# Reading a nanobody interface on a plant Gnk2-homologous domain

The target is the Gnk2-homologous domain of Arabidopsis thaliana cysteine-rich repeat secretory protein 1: TYLLSYCYTSGNYTPNSSYKSNLDTLISVLDSQSSNKGFYSYASGSSPTTTVYGSYLCRGDISSSTCETCISRASKNVFIWCPVQKEAIIWYEECFLRYSSRKI

The starting binder is a 123-residue nanobody: EVQLLESGGGEVQPGGSLRLSCAASGFTISDYAMSWYRQAPGKQREWVSVINWEGFTMYAESVKGRFTISRDNAKNTLYLQMSSLRAEDTAVYYCAKAPRGVVPRRPEFYDYWGQGTLVTVKP

This is the structural model for those sequences.
Amino acid sequence: TYLLSYCYTSGNYTPNSSYKSNLDTLISVLDSQSSNKGFYSYASGSSPTTTVYGSYLCRGDISSSTCETCISRASKNVFIWCPVQKEAIIWYEECFLRYSSRKI
Amino acid sequence: EVQLLESGGGEVQPGGSLRLSCAASGFTISDYAMSWYRQAPGKQREWVSVINWEGFTMYAESVKGRFTISRDNAKNTLYLQMSSLRAEDTAVYYCAKAPRGVVPRRPEFYDYWGQGTLVTVKP
């Protein structure tokens, strides 16, 4: 069940930017790990100004399939609610996912 | 001073349509996530729909395909177009303003609420 999104107003990315490309890669990597791990973090990019950091955490008392479902939803919906922000967090009852331009 | 004023409620037959309005003052409606909630007698306040500052929308499953949230930035007004109304849609409908940068589902995260407008769908 969706709880909330927080879309930071400290900076936006441009849709066709290297930052967006790195963000898409980051989200894809986090989503791919969710079937095997209840927590994962990753950094996407090779430049300090375009690197994107992210992580997810699933509740410890849910199955791996519930975690995977939750992270898959979070991966899609974070862009629906926070379409251009360089930093965002999305929370569900089962998991959360965040990304940022700064190490987290 | 932030104020939200709902209007447009009334009695309607099943299958009918109504358009609710929420006139906002004291802030620019397009800078925030705005939601509609409803509360039937004896029940908890239930989320209906939200629109964020970019214009993206989401709906509760019970109203998806029948209700449309929108806004008119020139009039600083939020709308809820309701169609194919059913008896279970009978409730007081409220509009709510979220804090900057937040798109919440839970009512306790909204910082301002309107007084509500009653929608009655006759059995």
């Amino acid at each position: 069940t969706y709880l909330l999104s927080y879309c930071y107003t400290s900076g936006n990315y441009t849709p066709n930017s290297s930052y967006k490309s790195n963000l898409d890669t980051l989200i894809s990597v986090l989503d791919s790990q969710s079937s095997n791990k209840g927590f994962y973090s990753y950094a996407s990019g090779s430049s300090p100004t375009t690197t994107v950091y992210g992580s997810y955490l699933c509740r410890g008392d849910i199955s791996s399939s519930t975690c995977e479902t939750c992270i898959s939803r979070a991966s899609k919906n974070v862009f629906i609610w926070c379409p251009v922000q360089k930093e965002a967090i999305i929370w569900y009852e089962e998991c959360f996912l965040r990304y940022s331009s700064r190490k987290i | 001073e932030v104020q939200l004023l709902e209007s447009g409620g009334g009695e309607v037959q099943p299958g009918g349509s109504l358009r609710l309005s929420c006139a906002a003052s004291g802030f620019t409606i397009s800078d925030y996530a705005m939601s509609w909630y409803r509360q039937a007698p004896g029940k908890q306040r239930e989320w209906v729909s939200v629109i964020n500052w970019e214009g993206f929308t989401m709906y509760a499953e019970s109203v998806k395909g029948r209700f449309t949230i929108s806004r008119d930035n020139a009039k600083n007004t939020l709308y809820l177009q309701m169609s194919s109304l059913r008896a279970e849609d009978t409730a007081v409908y409220y509009c709510a303003k979220a804090p900057r940068g937040v798109v919440p589902r839970r009512p306790e995260f909204y910082d301002y609420w309107g007084q509500g407008t009653l929608v009655t769908v006759k059995p």

The target site comprises a strand from Leu3 to Cys7, the helical residues Phe79, Ile80 and Trp81, and the loop residues Tyr2, Thr9, Pro83 and Gln85. All mutations fall in the nanobody's binding loops CDR2 and CDR3, numbered sequentially along the chain. Every structure and binding effect here is a computed estimate that experiments would have to confirm.

## The CDR2 and CDR3 loops

We begin in CDR2, whose contacts are unknown because the starting design cannot be placed reliably on the target. True or false: V50F+N52F+E54V binds less tightly than the start.

True, by prediction, so the start remains the running best. The variant has no dependable placement either, leaving no contacts to explain the loss.

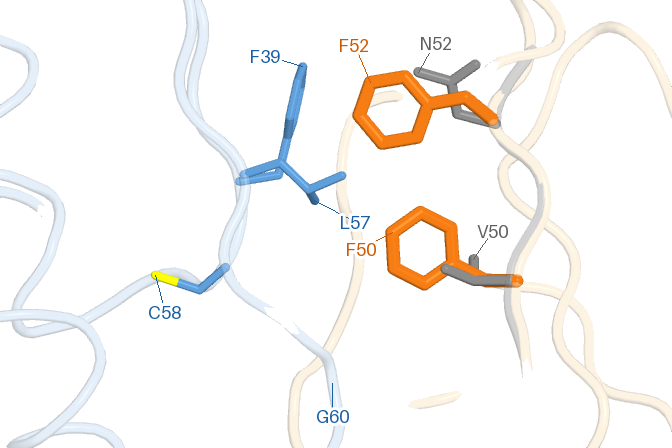
N52F and V50F near target Phe39, Leu57, Cys58 and Gly60, with the old binder laid onto the new pose, old side chains gray, new ones orange and target residues blue. Each close-up shows one of several predicted models, with close polar atoms joined by dashes; some don't hold up in repeat predictions, and the text doesn't count them.

Now take binder Met58 in CDR2 and Pro104 and Arg105 in CDR3, their contacts equally uncertain. Is M58G+P104S+R105E likely to hurt the interaction?

No, it is predicted to help, and this becomes the running best. A defined complex appears: binder Ser104 hydrogen-bonds to the backbone of target Leu3 and rests on Leu4, binder Glu105 lies against target Tyr2, and binder Gly58 grazes target Trp81. Losing proline may let CDR3 follow the strand, but no single mutation can take the credit.

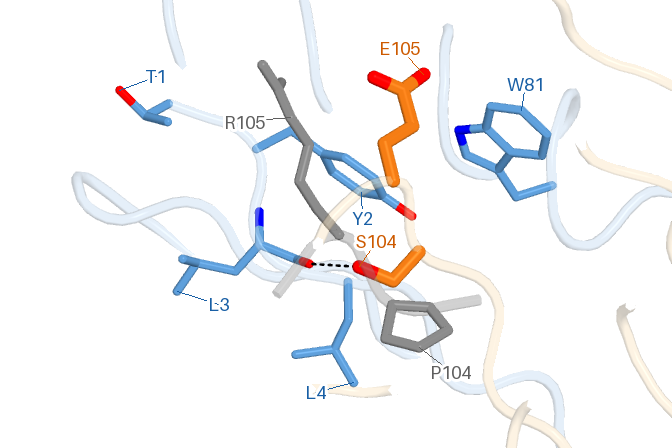
P104S and R105E with target Thr1, Tyr2, Leu3, Leu4 and Trp81.

In CDR3, Gly101 makes a backbone-to-backbone hydrogen bond with target Cys7. How is binding affected by G101M?

Negatively, in the prediction, and the binder's placement becomes uncertain. Glycine stays, perhaps because this pairing needs its small size or unusual backbone freedom.

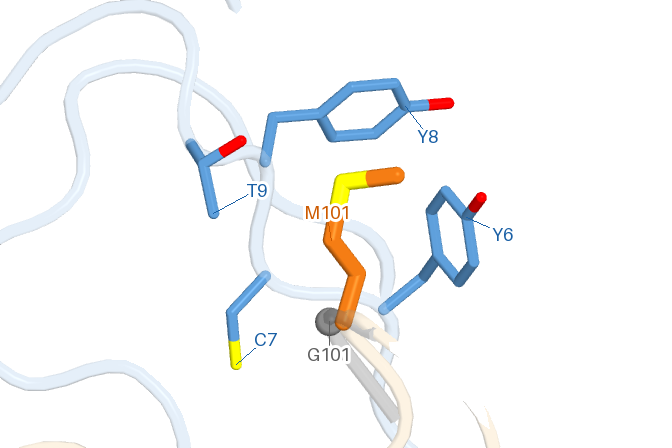
G101M with target Tyr6, Cys7, Tyr8 and Thr9.

Binder Phe56, Arg100 and Phe109 rest on target Pro83, Thr9 and Leu4, respectively. Can you tell whether F56I+R100Q+F109N, spanning both loops, damages the interface?

Yes, predicted binding suffers, and we keep none of it. No reliable complex emerges. Taking an aromatic ring away from a leucine could be costly, though this round cannot separate the three effects.

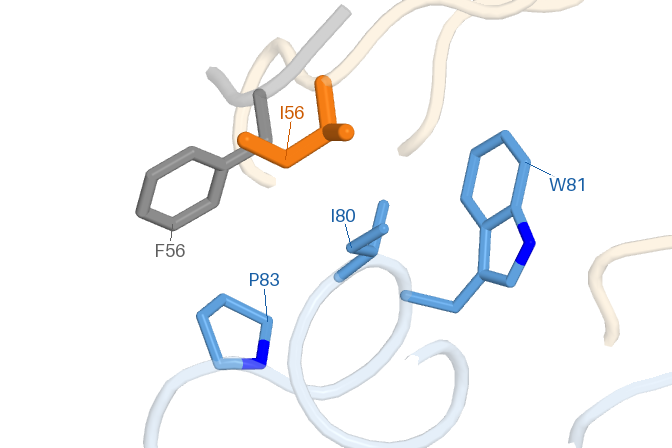
F56I with target Ile80, Trp81 and Pro83.

Arg106 of CDR3 leans on target Leu3. Would the R106Y variant outcompete the running best?

No, it is expected to lose, and it finds no convincing placement. A rigid ring may be a poor substitute for arginine's flexible, positively charged chain.

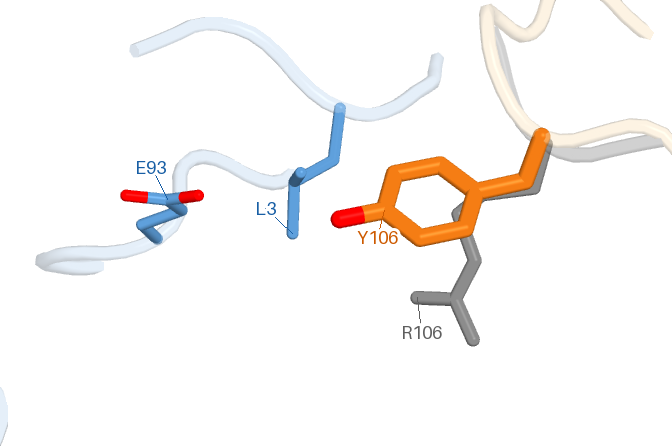
R106Y with target Leu3 and Glu93, the old binder laid onto the new pose.

## Beside the target helix

Return to CDR2, where Phe56 sits against target Pro83. Does F56N leave affinity unchanged?

No, predicted affinity increases, and we carry F56N forward. Binder Asn56 only brushes target Ile80, Trp81 and Pro83, while binder Val102 gains contact with target Leu4. A smaller polar side chain may suit the end of this helix and let the loops settle better.

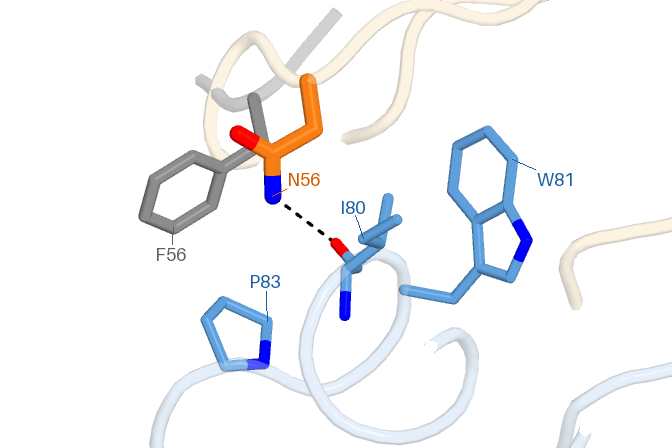
F56N with target Ile80, Trp81 and Pro83.

Nearby, binder Gly58 just reaches target Trp81. True or false: the G58W variant binds less tightly than the running best.

True, as modelled, so glycine stays. The complex is no longer well defined, which suggests there is little room here for a large ring.

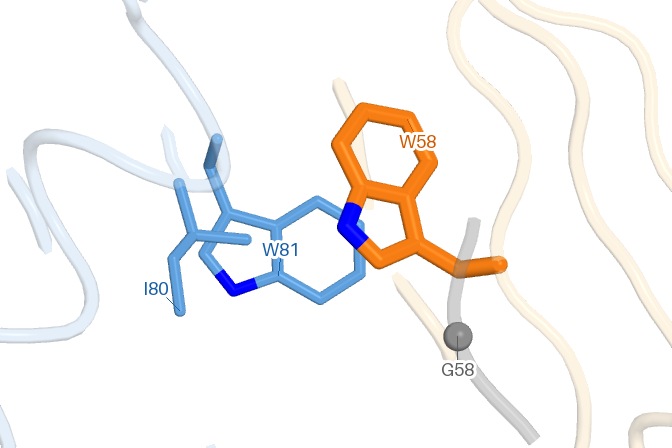
G58W with target Ile80 and Trp81.

## Along the target strand

Arg100 in CDR3 lies against target Thr9, just beyond the strand. Is R100P likely to hurt the interaction?

No, predicted binding stays about the same, and the running best stands. Binder Pro100 merely skims target Tyr6, and binder Val102 loses its contact with target Leu4. Apparently neither that contact nor the one with target Thr9 is essential.

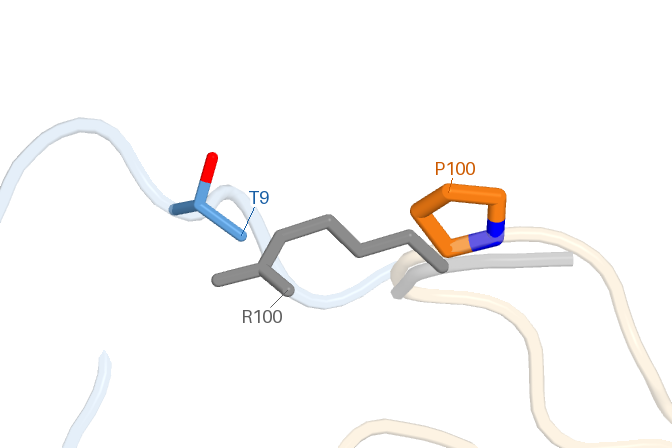
R100P with target Thr9.

Consider the same arginine, still against target Thr9. How is binding affected by R100K?

Hardly at all, by prediction, so we keep arginine. Lysine preserves both the charge and the contact, but since proline does about as well, the position seems simply tolerant.

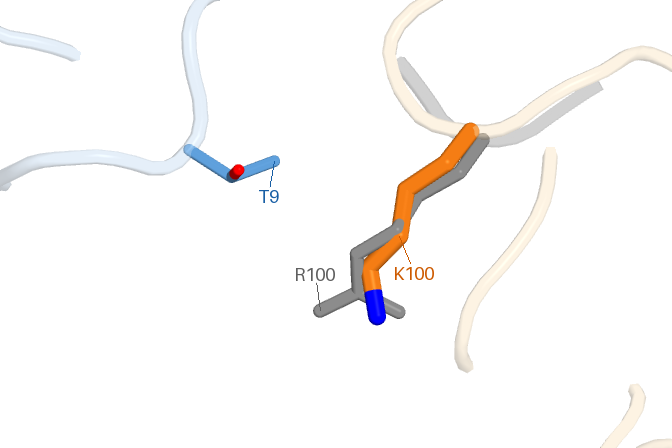
R100K with target Thr9.

CDR2 also reaches the strand, with its Trp53 against target Cys7. Does W53F damage the interface?

No, it is predicted to benefit binding and joins the running best. Binder Phe53 still meets target Cys7. Binder Asn52 now presses on target Trp81 and binder Glu54 hydrogen-bonds to target Gln85, although binder Val102 leaves target Leu4. The smaller ring plausibly lets its neighbours draw closer.

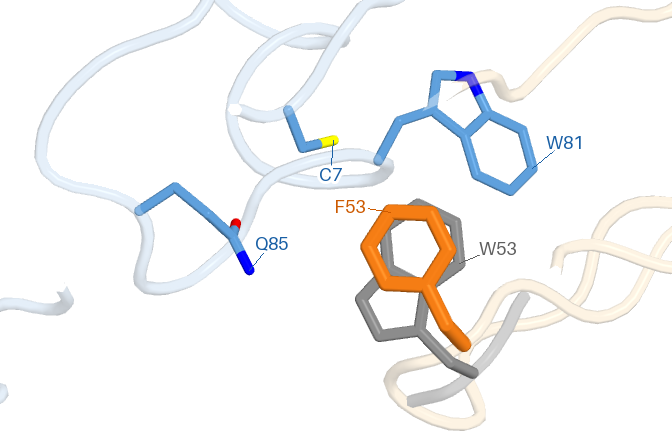
W53F with target Cys7, Trp81 and Gln85.

Val103 of CDR3 uses its backbone to hydrogen-bond with target Tyr2 and the backbone of target Ser5, and it also touches target Trp81. Would V103I outcompete the running best?

Plausibly not; the two are modelled as evenly matched, and valine stays. Isoleucine keeps those interactions and adds packing against target Ser5. The backbone bonds, available to either residue, probably matter more than an extra carbon.

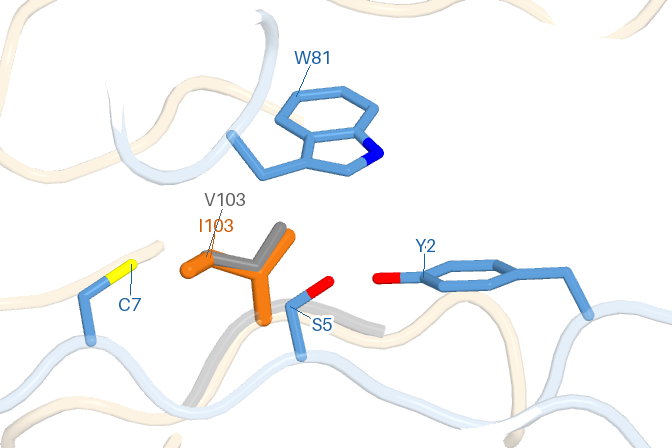
V103I with target Tyr2, Ser5, Cys7 and Trp81.

Next door, binder Val102 rests on target Tyr6. Does V102I leave affinity intact?

Yes, computed affinity is about the same, and the running best is unchanged. Isoleucine reaches both Leu4 and Tyr6 of the target, a reminder that added contact need not bring a gain.

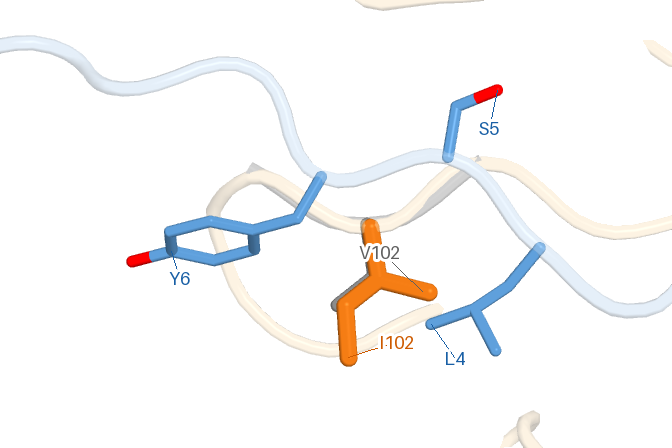
V102I with target Leu4, Ser5 and Tyr6.

Binder Gly58 grazes target Trp81, while binder Val102 and Phe109 meet target Tyr6 and Leu4, respectively. True or false: G58N+V102I+F109Y binds less tightly than the running best.

True, in the prediction, so we set it aside. Yet binder Asn58 nestles against target Trp81, binder Ile102 and Tyr109 both touch target Leu4, and binder Asn56 closes on target Ile80. These contacts do not explain the loss. Since V102I alone is neutral, suspicion falls on the other mutations or the combination.

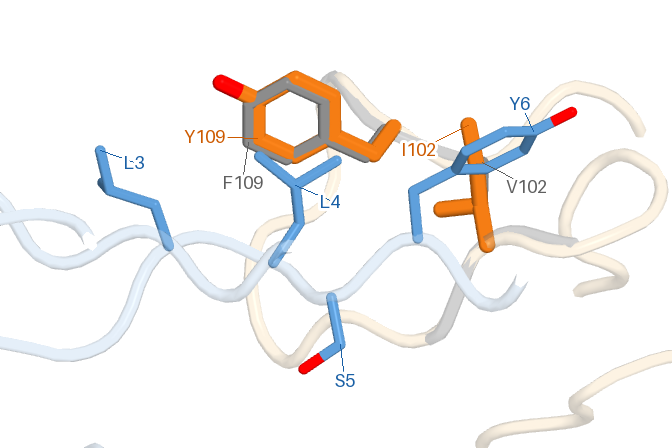
V102I and F109Y with target Leu3, Leu4, Ser5 and Tyr6.

Stay with binder Val102 on target Tyr6. Is V102F likely to hurt the interaction?

No, predicted binding holds level, and valine remains. Phenylalanine spans target Leu4 and Tyr6, and binder Asn56 settles against target Ile80 and Trp81, but binder Arg106 loses a salt bridge that the running best makes with target Glu93. The gains and loss may cancel.

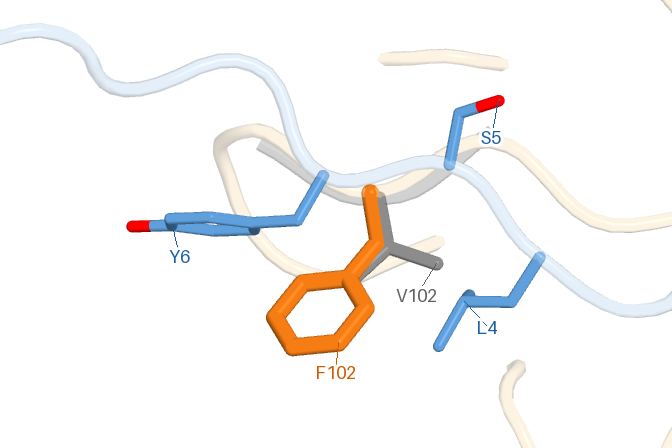
V102F with target Leu4, Ser5 and Tyr6.

## From the target's N-terminus to Gln85

In CDR3, Gly101 pairs with target Cys7, Ser104 engages target Leu3 and Leu4, and Arg106 meets target Leu3 and Glu93. How is binding affected by G101M+S104M+R106T?

Very negatively, by prediction, with no trustworthy complex, so nothing carries forward. G101M is unfavourable alone, and removing the serine hydroxyl and arginine charge may add to the harm.

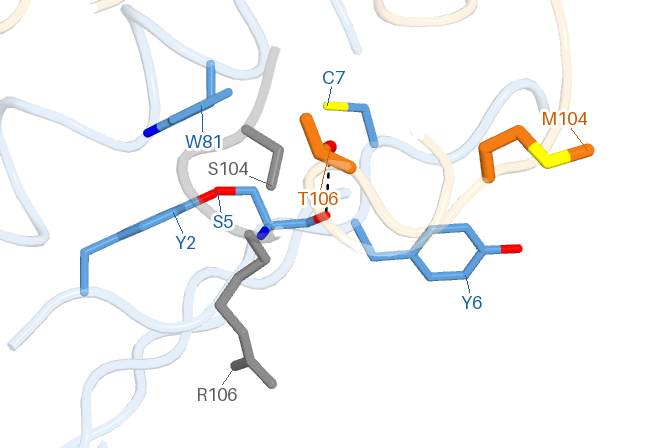
R106T and S104M with target Tyr2, Ser5, Tyr6, Cys7 and Trp81, the old binder laid onto the new pose.

Binder Asn56 brushes target Ile80, Trp81 and Pro83; binder Glu105 lies on target Tyr2; and binder Arg106 holds target Leu3 and Glu93. Would you say N56V+E105R+R106K damages the interface?

Yes, predicted binding suffers greatly, and the running best stands. Binder Val56 meets target Trp81, but binder Asn52 loses its packing there, and binder Arg105 and Lys106 only skim target Leu3. Both loops may be less well seated, though no one mutation can be blamed.

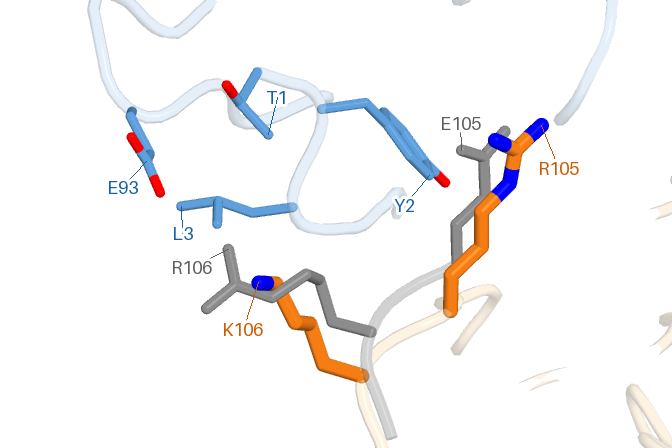
R106K and E105R with target Thr1, Tyr2, Leu3 and Glu93.

In CDR2, Asn52 lies against target Trp81 and hydrogen-bonds to its backbone, while binder Thr57 and Gly58 touch it lightly. Would N52E+T57A+G58M outcompete the running best?

No, it is expected to lose by a wide margin and cannot be placed with confidence. Glutamate lacks asparagine's side-chain hydrogen-bond donor, and methionine restores bulk at binder position 58; either could contribute.

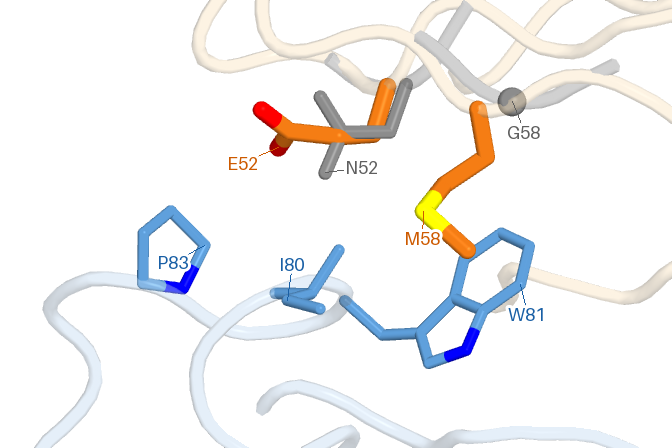
N52E and G58M with target Ile80, Trp81 and Pro83.

Ser104 of CDR3 bonds to the backbone of target Leu3 and sits against target Leu4. Does S104R leave affinity intact?

No, predicted affinity drops sharply, and serine stays. The complex loses its definition, probably because a long charged side chain cannot replace a small hydroxyl so close to the target backbone.

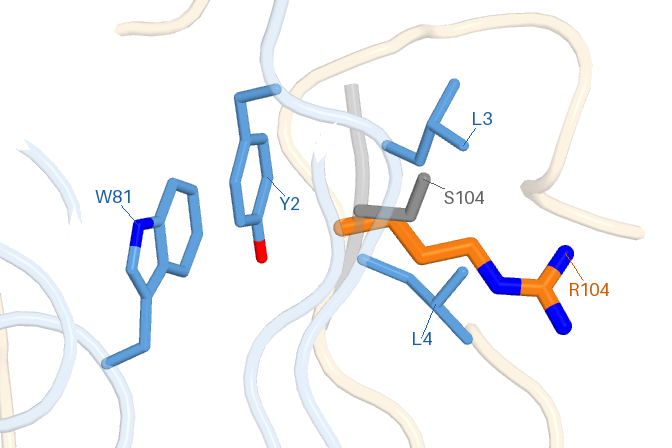
S104R with target Tyr2, Leu3, Leu4 and Trp81.

Glu54 in CDR2 rests on target Pro83 and hydrogen-bonds to target Gln85. True or false: the E54A variant binds less tightly than the running best.

False; it is predicted to bind more tightly, and we keep it. Alanine gives up the hydrogen bond but still touches target Pro83, and binder Asn56 gains a hydrogen bond to the backbone of target Ile80. Glutamate's bond may not have repaid the cost of confining a flexible, charged side chain.

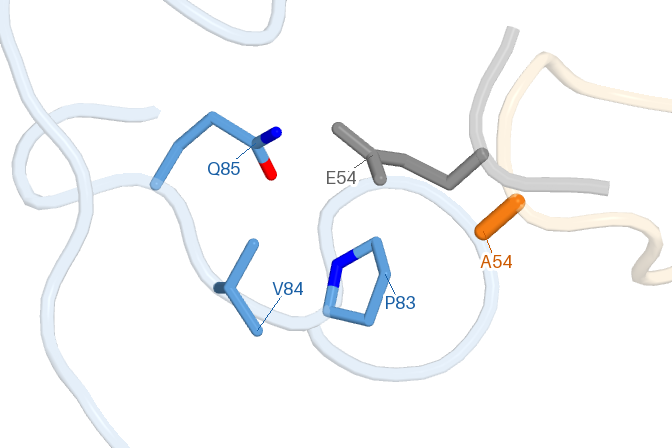
E54A with target Pro83, Val84 and Gln85.

## The whole interface

The best design overall carries W53F+E54A+F56N+M58G+P104S+R105E and is predicted to bind far better than the start: EVQLLESGGGEVQPGGSLRLSCAASGFTISDYAMSWYRQAPGKQREWVSVINFAGNTGYAESVKGRFTISRDNAKNTLYLQMSSLRAEDTAVYYCAKAPRGVVSERPEFYDYWGQGTLVTVKP

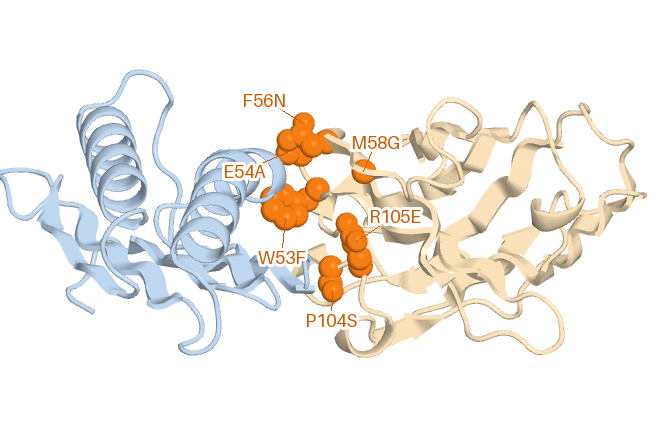
The final complex, with the target pale blue, the binder pale orange and side chains that differ from the start as orange spheres.

What, then, does this target want? The predictions favour a CDR3 that pairs with the target strand, backbone to backbone, through binder Gly101 and Val103, followed by a small hydrogen-bonding Ser104. Binder Glu105, Arg106 and Phe109 cover target Tyr2, Leu3 and Leu4, although only Arg106 of these three is tested alone. There is latitude elsewhere in the loop: position 100 accepts arginine, lysine or proline, 102 takes hydrophobic residues of several sizes, and 103 takes valine or isoleucine.

In CDR2, the predictions favour compact residues around the target helix. Binder Val50 and Asn52 meet target Trp81, binder Asn52 and Asn56 hydrogen-bond to the helix backbone, and the loop does better with phenylalanine than tryptophan at 53 and with alanine than glutamate at 54. They argue against bulk at binder positions 58, 101 and 104, against tyrosine at 106, and against assuming that more contact means a better design.